# Mutating a nanobody against a YchJ-like domain

The target is a YchJ-like middle NTF2-like domain-containing protein from Pseudomonadota.

Target sequence: MSLAHCCGPLHGGEAAPDAERLMRSRYSAFVLGNVPYLLATWHRSQRPAELTLEAGAKWLGLDIRQHRVTGADTAEVEFVARFRVGGKAVRQHERSRFVRDDGRWFYVDGDVL

Starting nanobody, numbered sequentially along the chain: QVQLVESGGGLVQAGASLRLSCAASGSFFSSGNAWMGWYRQAPGKQRELVAAISVNMPMLNYADSVKGRFTISRDRAKNMVYLQMNSLKPEDTAVYYCNFDLRSSYEEYDSWGQGTQVTVSS

Predicted structure:
């Protein structure tokens, strides 16, 4: 699925249908440098006041390992994301927590595995 | 627990540059919202954020007053965080503290270095 089909509508304001789709849209926002989207989809309880992406980071891929609905308005997504910065490859394995608030999903935080 | 040691402060003229270093050691909690960075406190003022970098993700946070003049960076292999301060102004005079900050739904934790004095004369 192309980036335009996967994530463009969500970057344009459509609500993600579930936490996994929100996670994929946030990954593509990192790839594209879409900071306003990253902030808007971060739950206000954990949202930083300002965000700048580190120059020179090159994203290598996202692997969704598990999507688990944990309640009516809560979910977890386990993933591996890979990027390179400063010539070094980084593997981020995380189980992220998501909540649905007022009909929209938000990223909260997660455990790095 | 995280232990932090700053270095690199000093007295400089307005317009000069300084580079602060922060060496981190000990156990790190791994959270998507863990950040390391720099706060500063001038006499009689509240401690304020200067710049922070996400421990795990390529994300940065700068105070408006330093954006474009200061650059935060890191060396993951050495657990070092750096603050390059260019075009220094007398208003930047403060004690600068390295900070490790973890916030989540389940815990809050922060650790502070001892502080390093930066003085910018006009």
């Amino acid at each position: 699925m192309s980036l335009a089909h996967c994530c463009g509508p969500l970057h344009g304001g459509e609500a993600a249908p579930d936490a996994e789709r929100l996670m994929r849209s946030r990954y593509s926002a990192f790839v594209l440098g879409n900071v306003p989207y990253l902030l808007a989809t971060w739950h206000r309880s954990q949202r930083p006041a300002e965000l700048t992406l580190e120059a020179g980071a090159k994203w290598l891929g996202l692997d969704i390992r598990q999507h688990r609905v944990t309640g009516a308005d809560t979910a977890e997504v386990e993933f591996v994301a890979r990027f390179r910065v400063g010539g070094k490859a980084v593997r981020q394995h995380e189980r992220s927590r998501f909540v649905r608030d007022d009909g929209r999903w938000f990223y909260v935080d997660g455990d790095v595995l | 627990q995280v232990q932090l040691v700053e270095s690199g402060g000093g007295l400089v003229q307005a317009g000069a540059s300084l580079r602060l270093s922060c060496a981190a050691s000990g156990s790190f909690f791994s959270s998507g919202n863990a950040w390391m960075g720099w706060y500063r406190q001038a006499p009689g003022k509240q401690r304020e954020l200067v710049a922070a970098i996400s421990v795990n993700m390529p994300m940065l946070n700068y105070a408006d007053s330093v954006k474009g003049r200061f650059t935060i960076s890191r060396d993951r292999a050495k657990n070092m965080v750096y603050l390059q301060m260019n075009s220094l102004k007398p208003e930047d005079t403060a004690v600068y503290y390295c900070n490790f900050d973890l916030r989540s739904s389940y815990e809050e934790y922060d650790s502070w270095g001892q502080g390093t004095q930066v003085t910018v004369s006009s």

Every structure and outcome here comes from a computer model's predictions, and none is measured.

## S30N and L102A

The nanobody's S30, in CDR1, makes a backbone-to-backbone hydrogen bond with the target's V112. L102, in CDR3, has no lasting contact with the target.

The mutant ranks better than the starting design and becomes the current lead. N30 keeps the backbone bond and also rests against V112, while A102 stays out of contact. The added packing may help, but the two mutations are not tested separately.

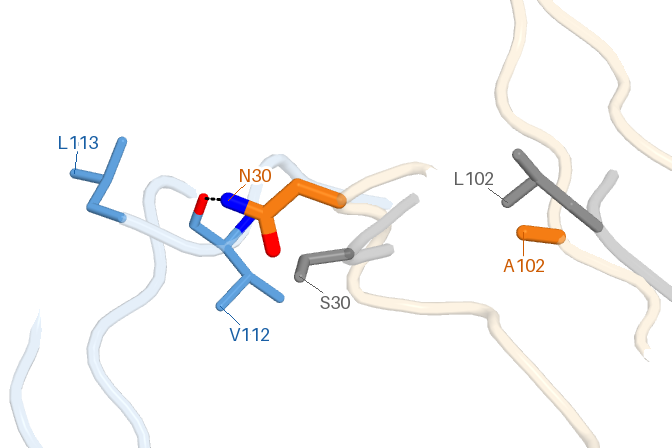
S30N and L102A with the target's V112 and L113, showing old side chains in gray, new ones in orange and target residues in blue. These views use one predicted model apiece and draw its polar contacts as dashes; some don't hold up in repeat predictions, and the text doesn't count them.

## G32Y, N56L and M57I

G32 in CDR1 bonds through its backbone to the target's G110. In CDR2, N56 starts out against the target's Q92, and M57 nestles against the target's F30, W59 and Q92.

This combination scores far below the current lead. The model cannot place it with confidence, so there are no new contacts to read. Tyrosine may be too bulky where glycine was, or branched isoleucine may not fit where flexible methionine does.

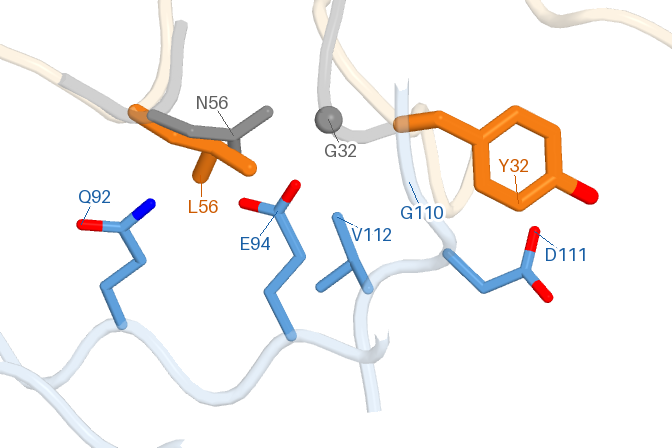
G32Y and N56L with the target's Q92, E94, G110, D111 and V112.

## S31T

S31 in CDR1 only grazes the target's G110 and V112.

The prediction is essentially unchanged, and the lead keeps its serine. Threonine brushes the same residues just as lightly, so its extra methyl group seems to find little to do.

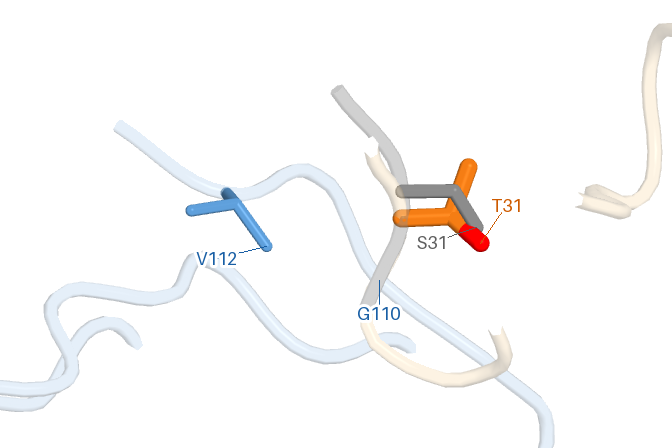
S31T with the target's G110 and V112.

## G32A

The nanobody's G32 has no side chain, and meets the target through its backbone bond to G110.

Alanine comes out ahead in the prediction and joins the lead. A32 keeps the bond and fits against the target's E94 and G110, although the nanobody's N30 loses its packing against V112. The methyl group probably fills a small gap, and alanine may also steady the loop, since it allows fewer backbone shapes than glycine.

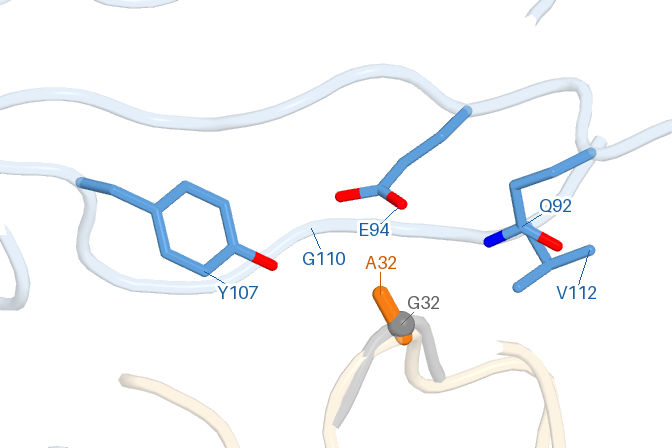
G32A with the target's Q92, E94, Y107, G110 and V112.

## N56Y, N61R and D110T

In the current lead, N56 has only glancing contact with the target's F83, V90, Q92 and V112. N61, also in CDR2, lies against the target's E50, and D110 in CDR3 makes no regular contact.

The predicted effect is positive, and all three mutations are carried forward. Y56 settles against the target's V112, R61 only skims its P48 and E50, and T110 stays clear. An aromatic ring on a hydrophobic valine is a plausible source of the gain. The mutant is also more positively charged, which might suit this partly acidic surface.

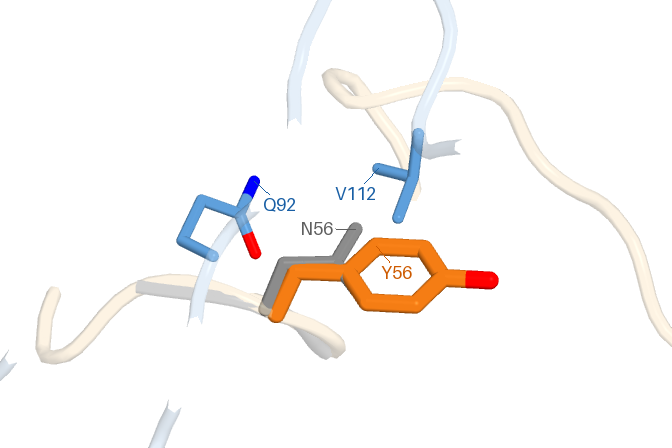
N56Y with the target's Q92 and V112.

## M57E

The nanobody's M57 lies against the target's F30, on a helix, and W59 and Q92, on strands.

Glutamate here is expected to hurt, so methionine stays. E57 hydrogen bonds to Q92, but gives up the aromatic contacts and brings its negative charge close to the target's E94. The salt bridge from the nanobody's K67 to the target's E50 also goes. A hydrogen bond seems poor compensation for lost hydrophobic packing and charge repulsion.

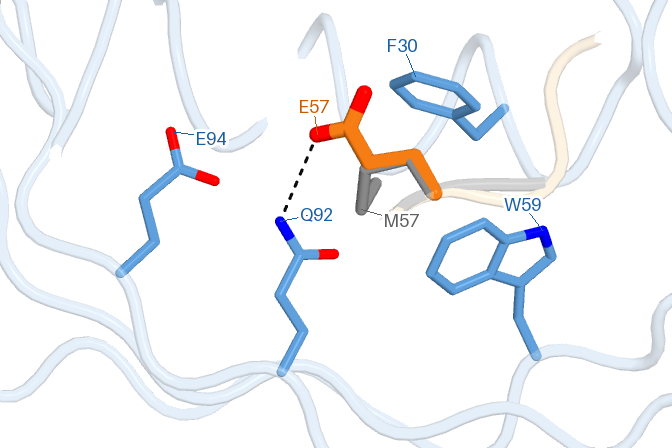
M57E with the target's F30, W59, Q92 and E94.

## S31F, I53L and S105V

All three nanobody residues touch the target only faintly: S31 at G110 and V112, I53 in CDR2 at E54, and S105 in CDR3 at R97 and D109.

The mutant ranks about level with the current lead and is not kept. F31 remains peripheral despite its size, and L53 makes no lasting contact. V105 gains a backbone hydrogen bond to the target's D109, while the nanobody's P58 loses its packing against E54. These changes may cancel, or may simply matter little.

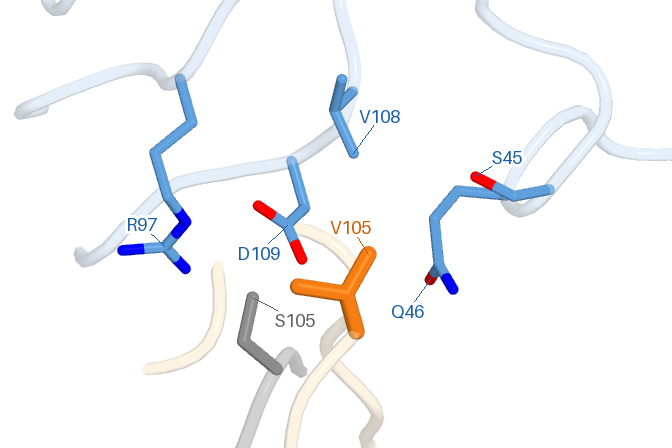
S105V with the target's S45, Q46, R97, V108 and D109.

## P58G, L60F and S105N

P58 in CDR2 tucks against the target's E54, A57, W59 and F83, and bonds backbone to backbone with E54. The nanobody's L60 makes a similar bond with T52 and leans on T52 and E54. S105 lies at the fringe, near the target's R97 and D109.

Together these mutations rank far worse than the lead. G58 keeps only its backbone bond, and neighboring M57 comes away from the target's F30, W59 and Q92. F60 preserves leucine's contacts, and N105 adds a backbone bond to D109. The likeliest cause is the loss of proline, which both fills space and stiffens the loop.

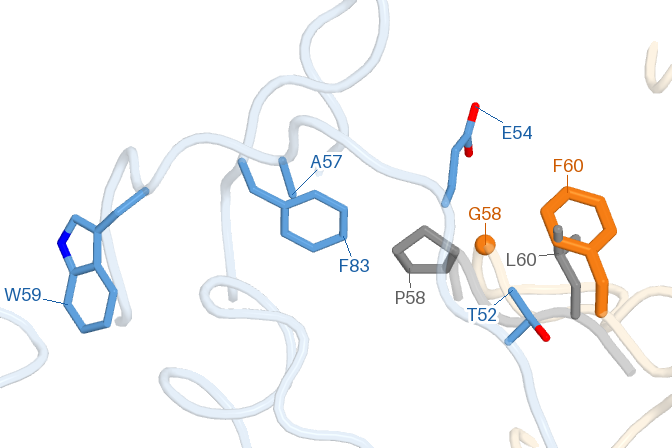
P58G and L60F with the target's T52, E54, A57, W59 and F83.

## A32K

The nanobody's A32 sits against the target's E94 and G110, with a backbone bond to G110.

Lysine falls far behind in the prediction. Locally it looks attractive, keeping alanine's contacts while adding a salt bridge to the target's E94, a hydrogen bond to S96 and packing against D111. Over in CDR2, however, M57 lets go of the target's W59 and Q92, and P58 stops leaning on E54. Making room for the long side chain probably shifts the nanobody, at a cost the new bonds do not repay.

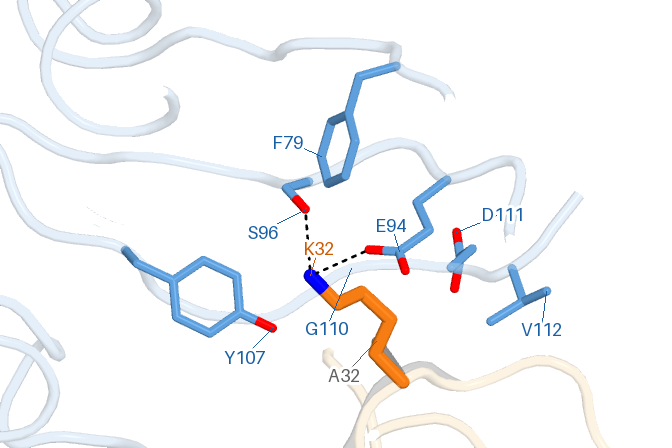
A32K with the target's F79, E94, S96, Y107, G110, D111 and V112.

## R103E, S104T and S105G

These CDR3 residues sit at the edge of the interface. R103 brushes the target's Q46, and both serines brush its R97 and D109.

The mutant scores below the current lead. E103 still skims Q46, but T104 and G105 drift out of contact. Elsewhere, the nanobody's N33 gains contacts with the target's Y107, V108 and D109, while L60 loses its packing against T52. These shifts offer no clear explanation, though a charge reversal or a floppier CDR3 could contribute.

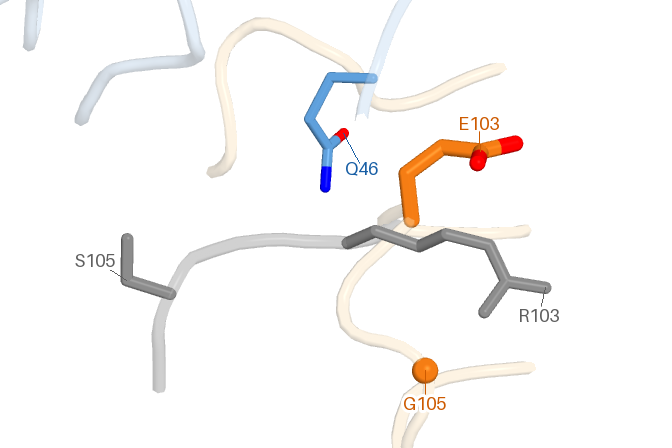
S105G and R103E with the target's Q46, with the old nanobody laid onto the new pose.

## S31G and P58F

The nanobody's S31 lightly touches the target's G110 and V112, while P58 occupies the patch formed by the target's E54, A57, W59 and F83.

The predicted effect is strongly negative. G31 only grazes G110. F58 keeps E54 and F83 and reaches V85, but misses the target's A57 and W59, and the nanobody's M57 loses W59 and Q92. The larger ring seems to sit differently and unsettle its neighbor, although the added glycine may share the blame.

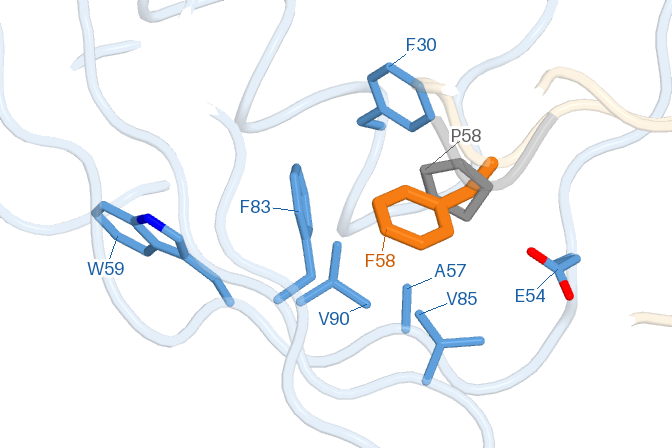
P58F with the target's F30, E54, A57, W59, F83, V85 and V90.

## P58F and L60E

Both old residues bond to the backbone of a target loop, P58 at E54 and L60 at T52. Leucine also lies across T52 and E54, and proline reaches the target's A57, W59 and F83.

This pair ranks far worse than the lead. The backbone bonds survive, but F58 moves toward the target's F83, V85 and V90, and E60 loses leucine's packing. The nanobody's M57 leaves the target's F30, W59 and Q92. Phenylalanine again appears to disturb CDR2, and glutamate is probably a poor match for a loop that carries E50 and E54.

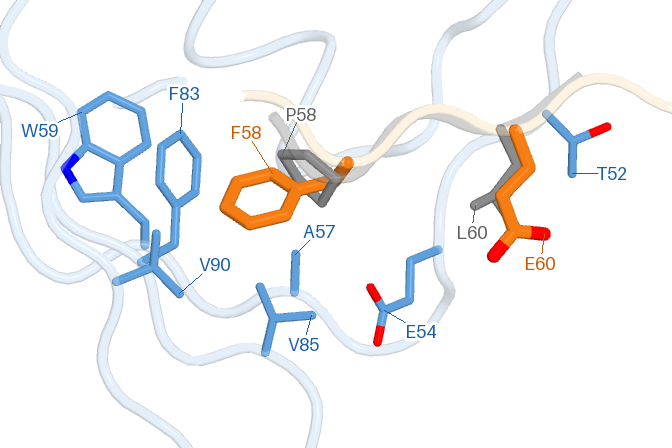
P58F and L60E with the target's T52, E54, A57, W59, F83, V85 and V90.

## N33T

N33 in CDR1 hydrogen bonds to the target's Q46.

Threonine makes no appreciable predicted difference, and asparagine stays. T33 trades the hydrogen bond for packing against the target's D109, and the nanobody's W35 gains contact with P48. The bond to Q46 therefore looks replaceable.

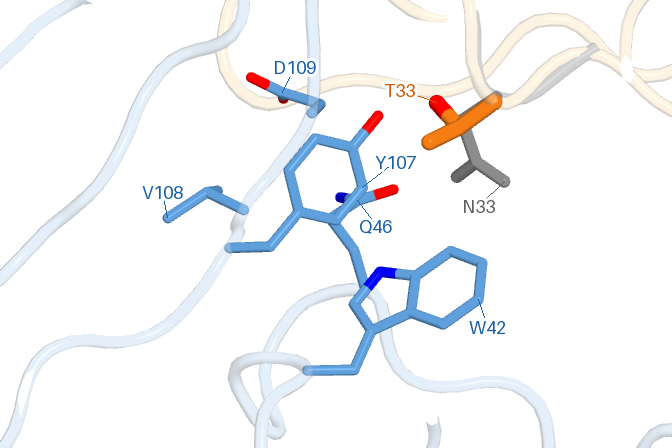
N33T with the target's W42, Q46, Y107, V108 and D109.

## N33K

Here a long, positively charged side chain replaces the nanobody's N33, the hydrogen-bonding partner of the target's Q46.

The change is expected to hurt and is dropped. K33 bonds to the backbone of Q46 and lies against the target's D109 without forming a salt bridge. The contacts do not show why this is worse, but since threonine is tolerated, the site may prefer short, neutral polar residues.

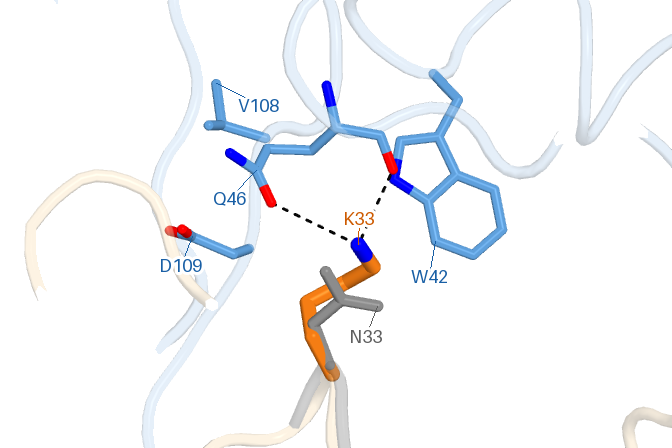
N33K with the target's W42, Q46, V108 and D109.

## P58V and S105L

The nanobody's P58 rests against the target's E54, A57, W59 and F83, while S105 scarcely reaches R97 and D109.

The mutant comes out behind the lead in the prediction. V58 keeps the backbone bond, touches the target's F30, W59 and F83, and loses the packing with E54 and A57. L105 adds packing against the target's V108 and a backbone bond to D109. Valine is close to proline in size but cannot lock the backbone, which may account for the loss.

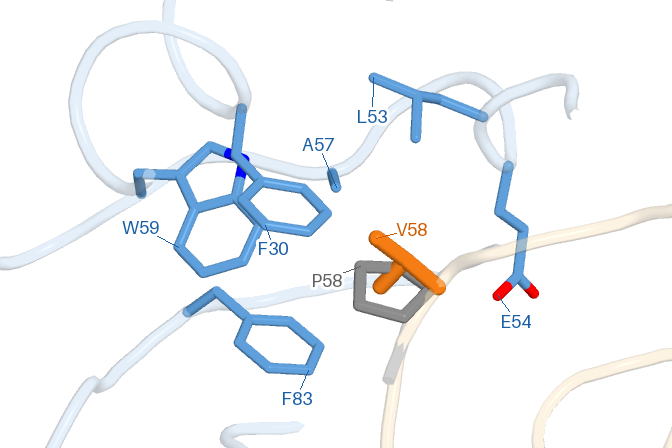
P58V with the target's F30, L53, E54, A57, W59 and F83.

## P58I

This mutant changes only the nanobody's P58, with its backbone bond to the target's E54 and its packing against E54, A57, W59 and F83.

Isoleucine scores below proline, which remains in the lead. Yet I58 keeps all of those contacts and adds the target's F30 and L53, and the nanobody's R76 gains a salt bridge to E54. Lost contacts cannot explain this result. Proline's value probably lies partly in holding CDR2 in shape, which would fit the glycine, phenylalanine and valine mutants too.

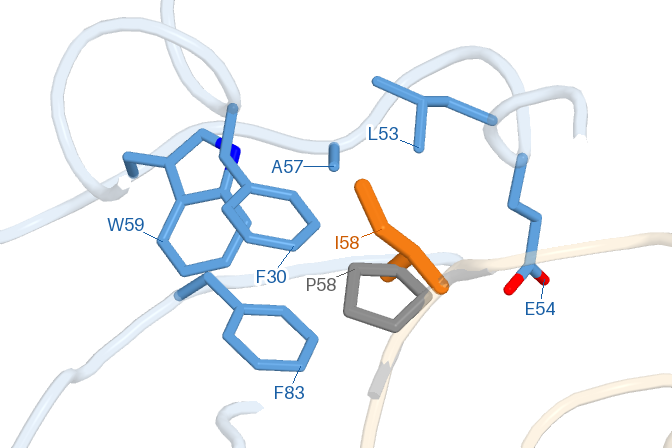
P58I with the target's F30, L53, E54, A57, W59 and F83.

## Y56R, M57Q and S105A

In CDR2, Y56 lies against the target's V112, and M57 against its F30, W59 and Q92. S105 in CDR3 is in faint contact with the target's R97 and D109.

The prediction puts this mutant far behind the current lead. R56 still reaches V112 and A105 gains a backbone bond to D109, but Q57 only brushes the target's F30, Q92, E94 and Y107. As with glutamate, a polar residue at nanobody position 57 fails to settle against the aromatic rings, making M57Q the main suspect.

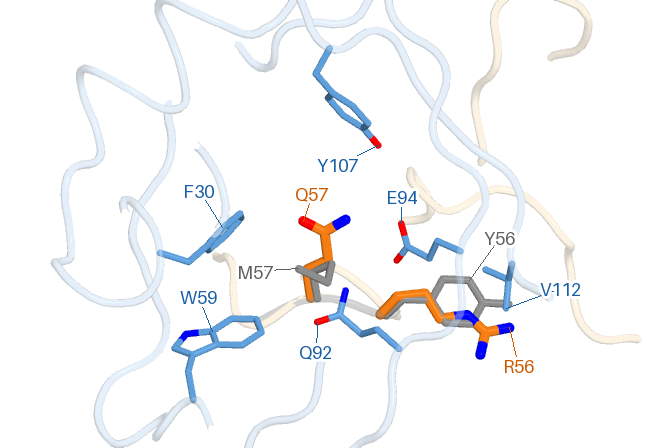
M57Q and Y56R with the target's F30, W59, Q92, E94, Y107 and V112.

## N30A, Y56S and R103Y

The target's V112 holds a backbone bond with the nanobody's N30 and supports the ring of Y56. R103 in CDR3 just skims the target's Q46.

This mutant ranks worse than the lead. A30 keeps the backbone bond and Y103 skims Q46 as arginine does, but S56 only grazes the target's F83, Q92 and V112. The nanobody's P58 also loses its packing against E54. Serine is probably too short to replace tyrosine, though the other mutations may contribute.

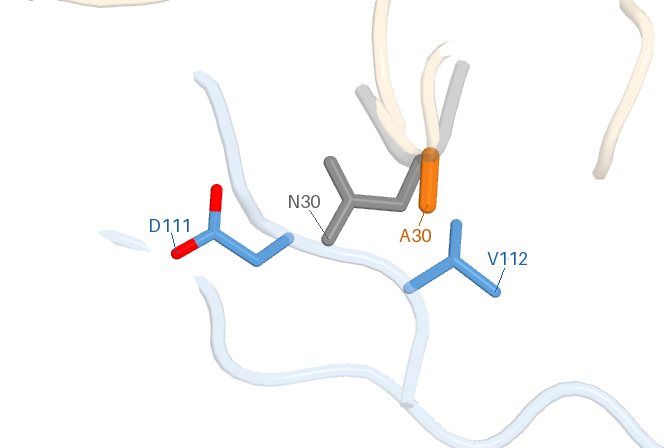
N30A with the target's D111 and V112.

## N30R, P58G and R61F

The nanobody's N30 bonds to the backbone of the target's V112, P58 sits against the target's E54, A57, W59 and F83, and R61 lightly touches P48 and E50.

The combination scores far below the lead and is not kept. R30 adds packing and a further hydrogen bond at V112, and F61 lies against E50. But G58 retains only its backbone bond, M57 loses the target's W59 and Q92, and the nanobody's Y62 loses its backbone bond to E50. The resemblance to the earlier P58G mutant points to the missing proline.

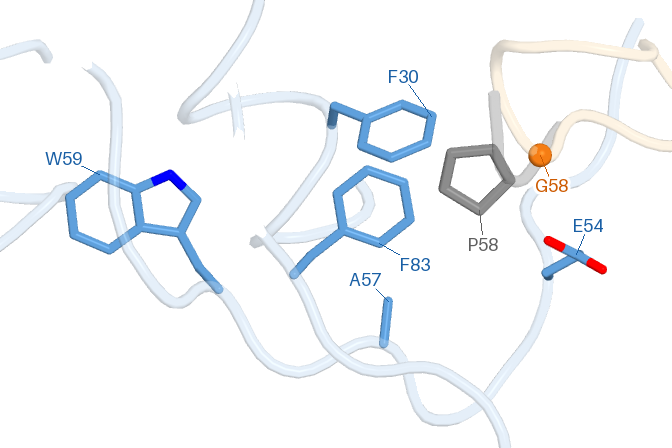
P58G with the target's F30, E54, A57, W59 and F83.

## The final design

The best design carries S30N, G32A, N56Y, N61R, L102A and D110T. It ranks far better than the starting nanobody, and its interface is predicted with confidence. Of these mutations, only G32A is shown to help the prediction on its own.

Final sequence: QVQLVESGGGLVQAGASLRLSCAASGSFFNSANAWMGWYRQAPGKQRELVAAISVYMPMLRYADSVKGRFTISRDRAKNMVYLQMNSLKPEDTAVYYCNFDARSSYEEYTSWGQGTQVTVSS

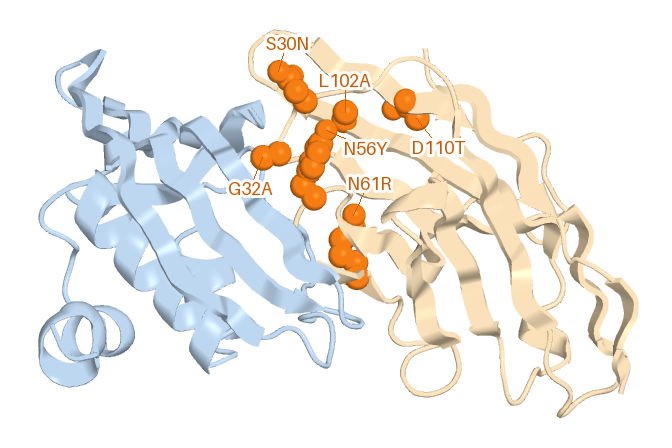
The final complex, with the target in pale blue, the nanobody in pale orange and the side chains that differ from the start as orange spheres.

## What this target wants

The predictions favor a hydrophobic, well-shaped CDR2. The nanobody's M57 and P58 cover the target's F30, W59 and F83, and M59 lies against its F30, W42 and L51. Flexible, nonpolar methionine suits nanobody position 57, where polar replacements lose the aromatic contacts. Proline is preferred at 58, even over a residue that touches more of the target. At 56, a large side chain such as tyrosine can reach the target's V112.

Along the target's loop from E50 to E54, the modelled interface uses backbone bonds from the nanobody's P58, L60 and Y62, plus salt bridges from framework residues K67 and R74. Added negative charge near this loop, or near the target's E94, looks unfavorable.

In CDR1, the predictions favor backbone bonds to the target's G110 and V112, a small side chain at nanobody position 32, with alanine the best of those tried, and a short polar one at 33. Lysine is disfavored at both. Position 31 looks permissive, and CDR3 makes little direct contact. Above all, avoid mutations that pull the nanobody's M57 away from the target's W59, because new contacts elsewhere never make up for that loss in these predictions.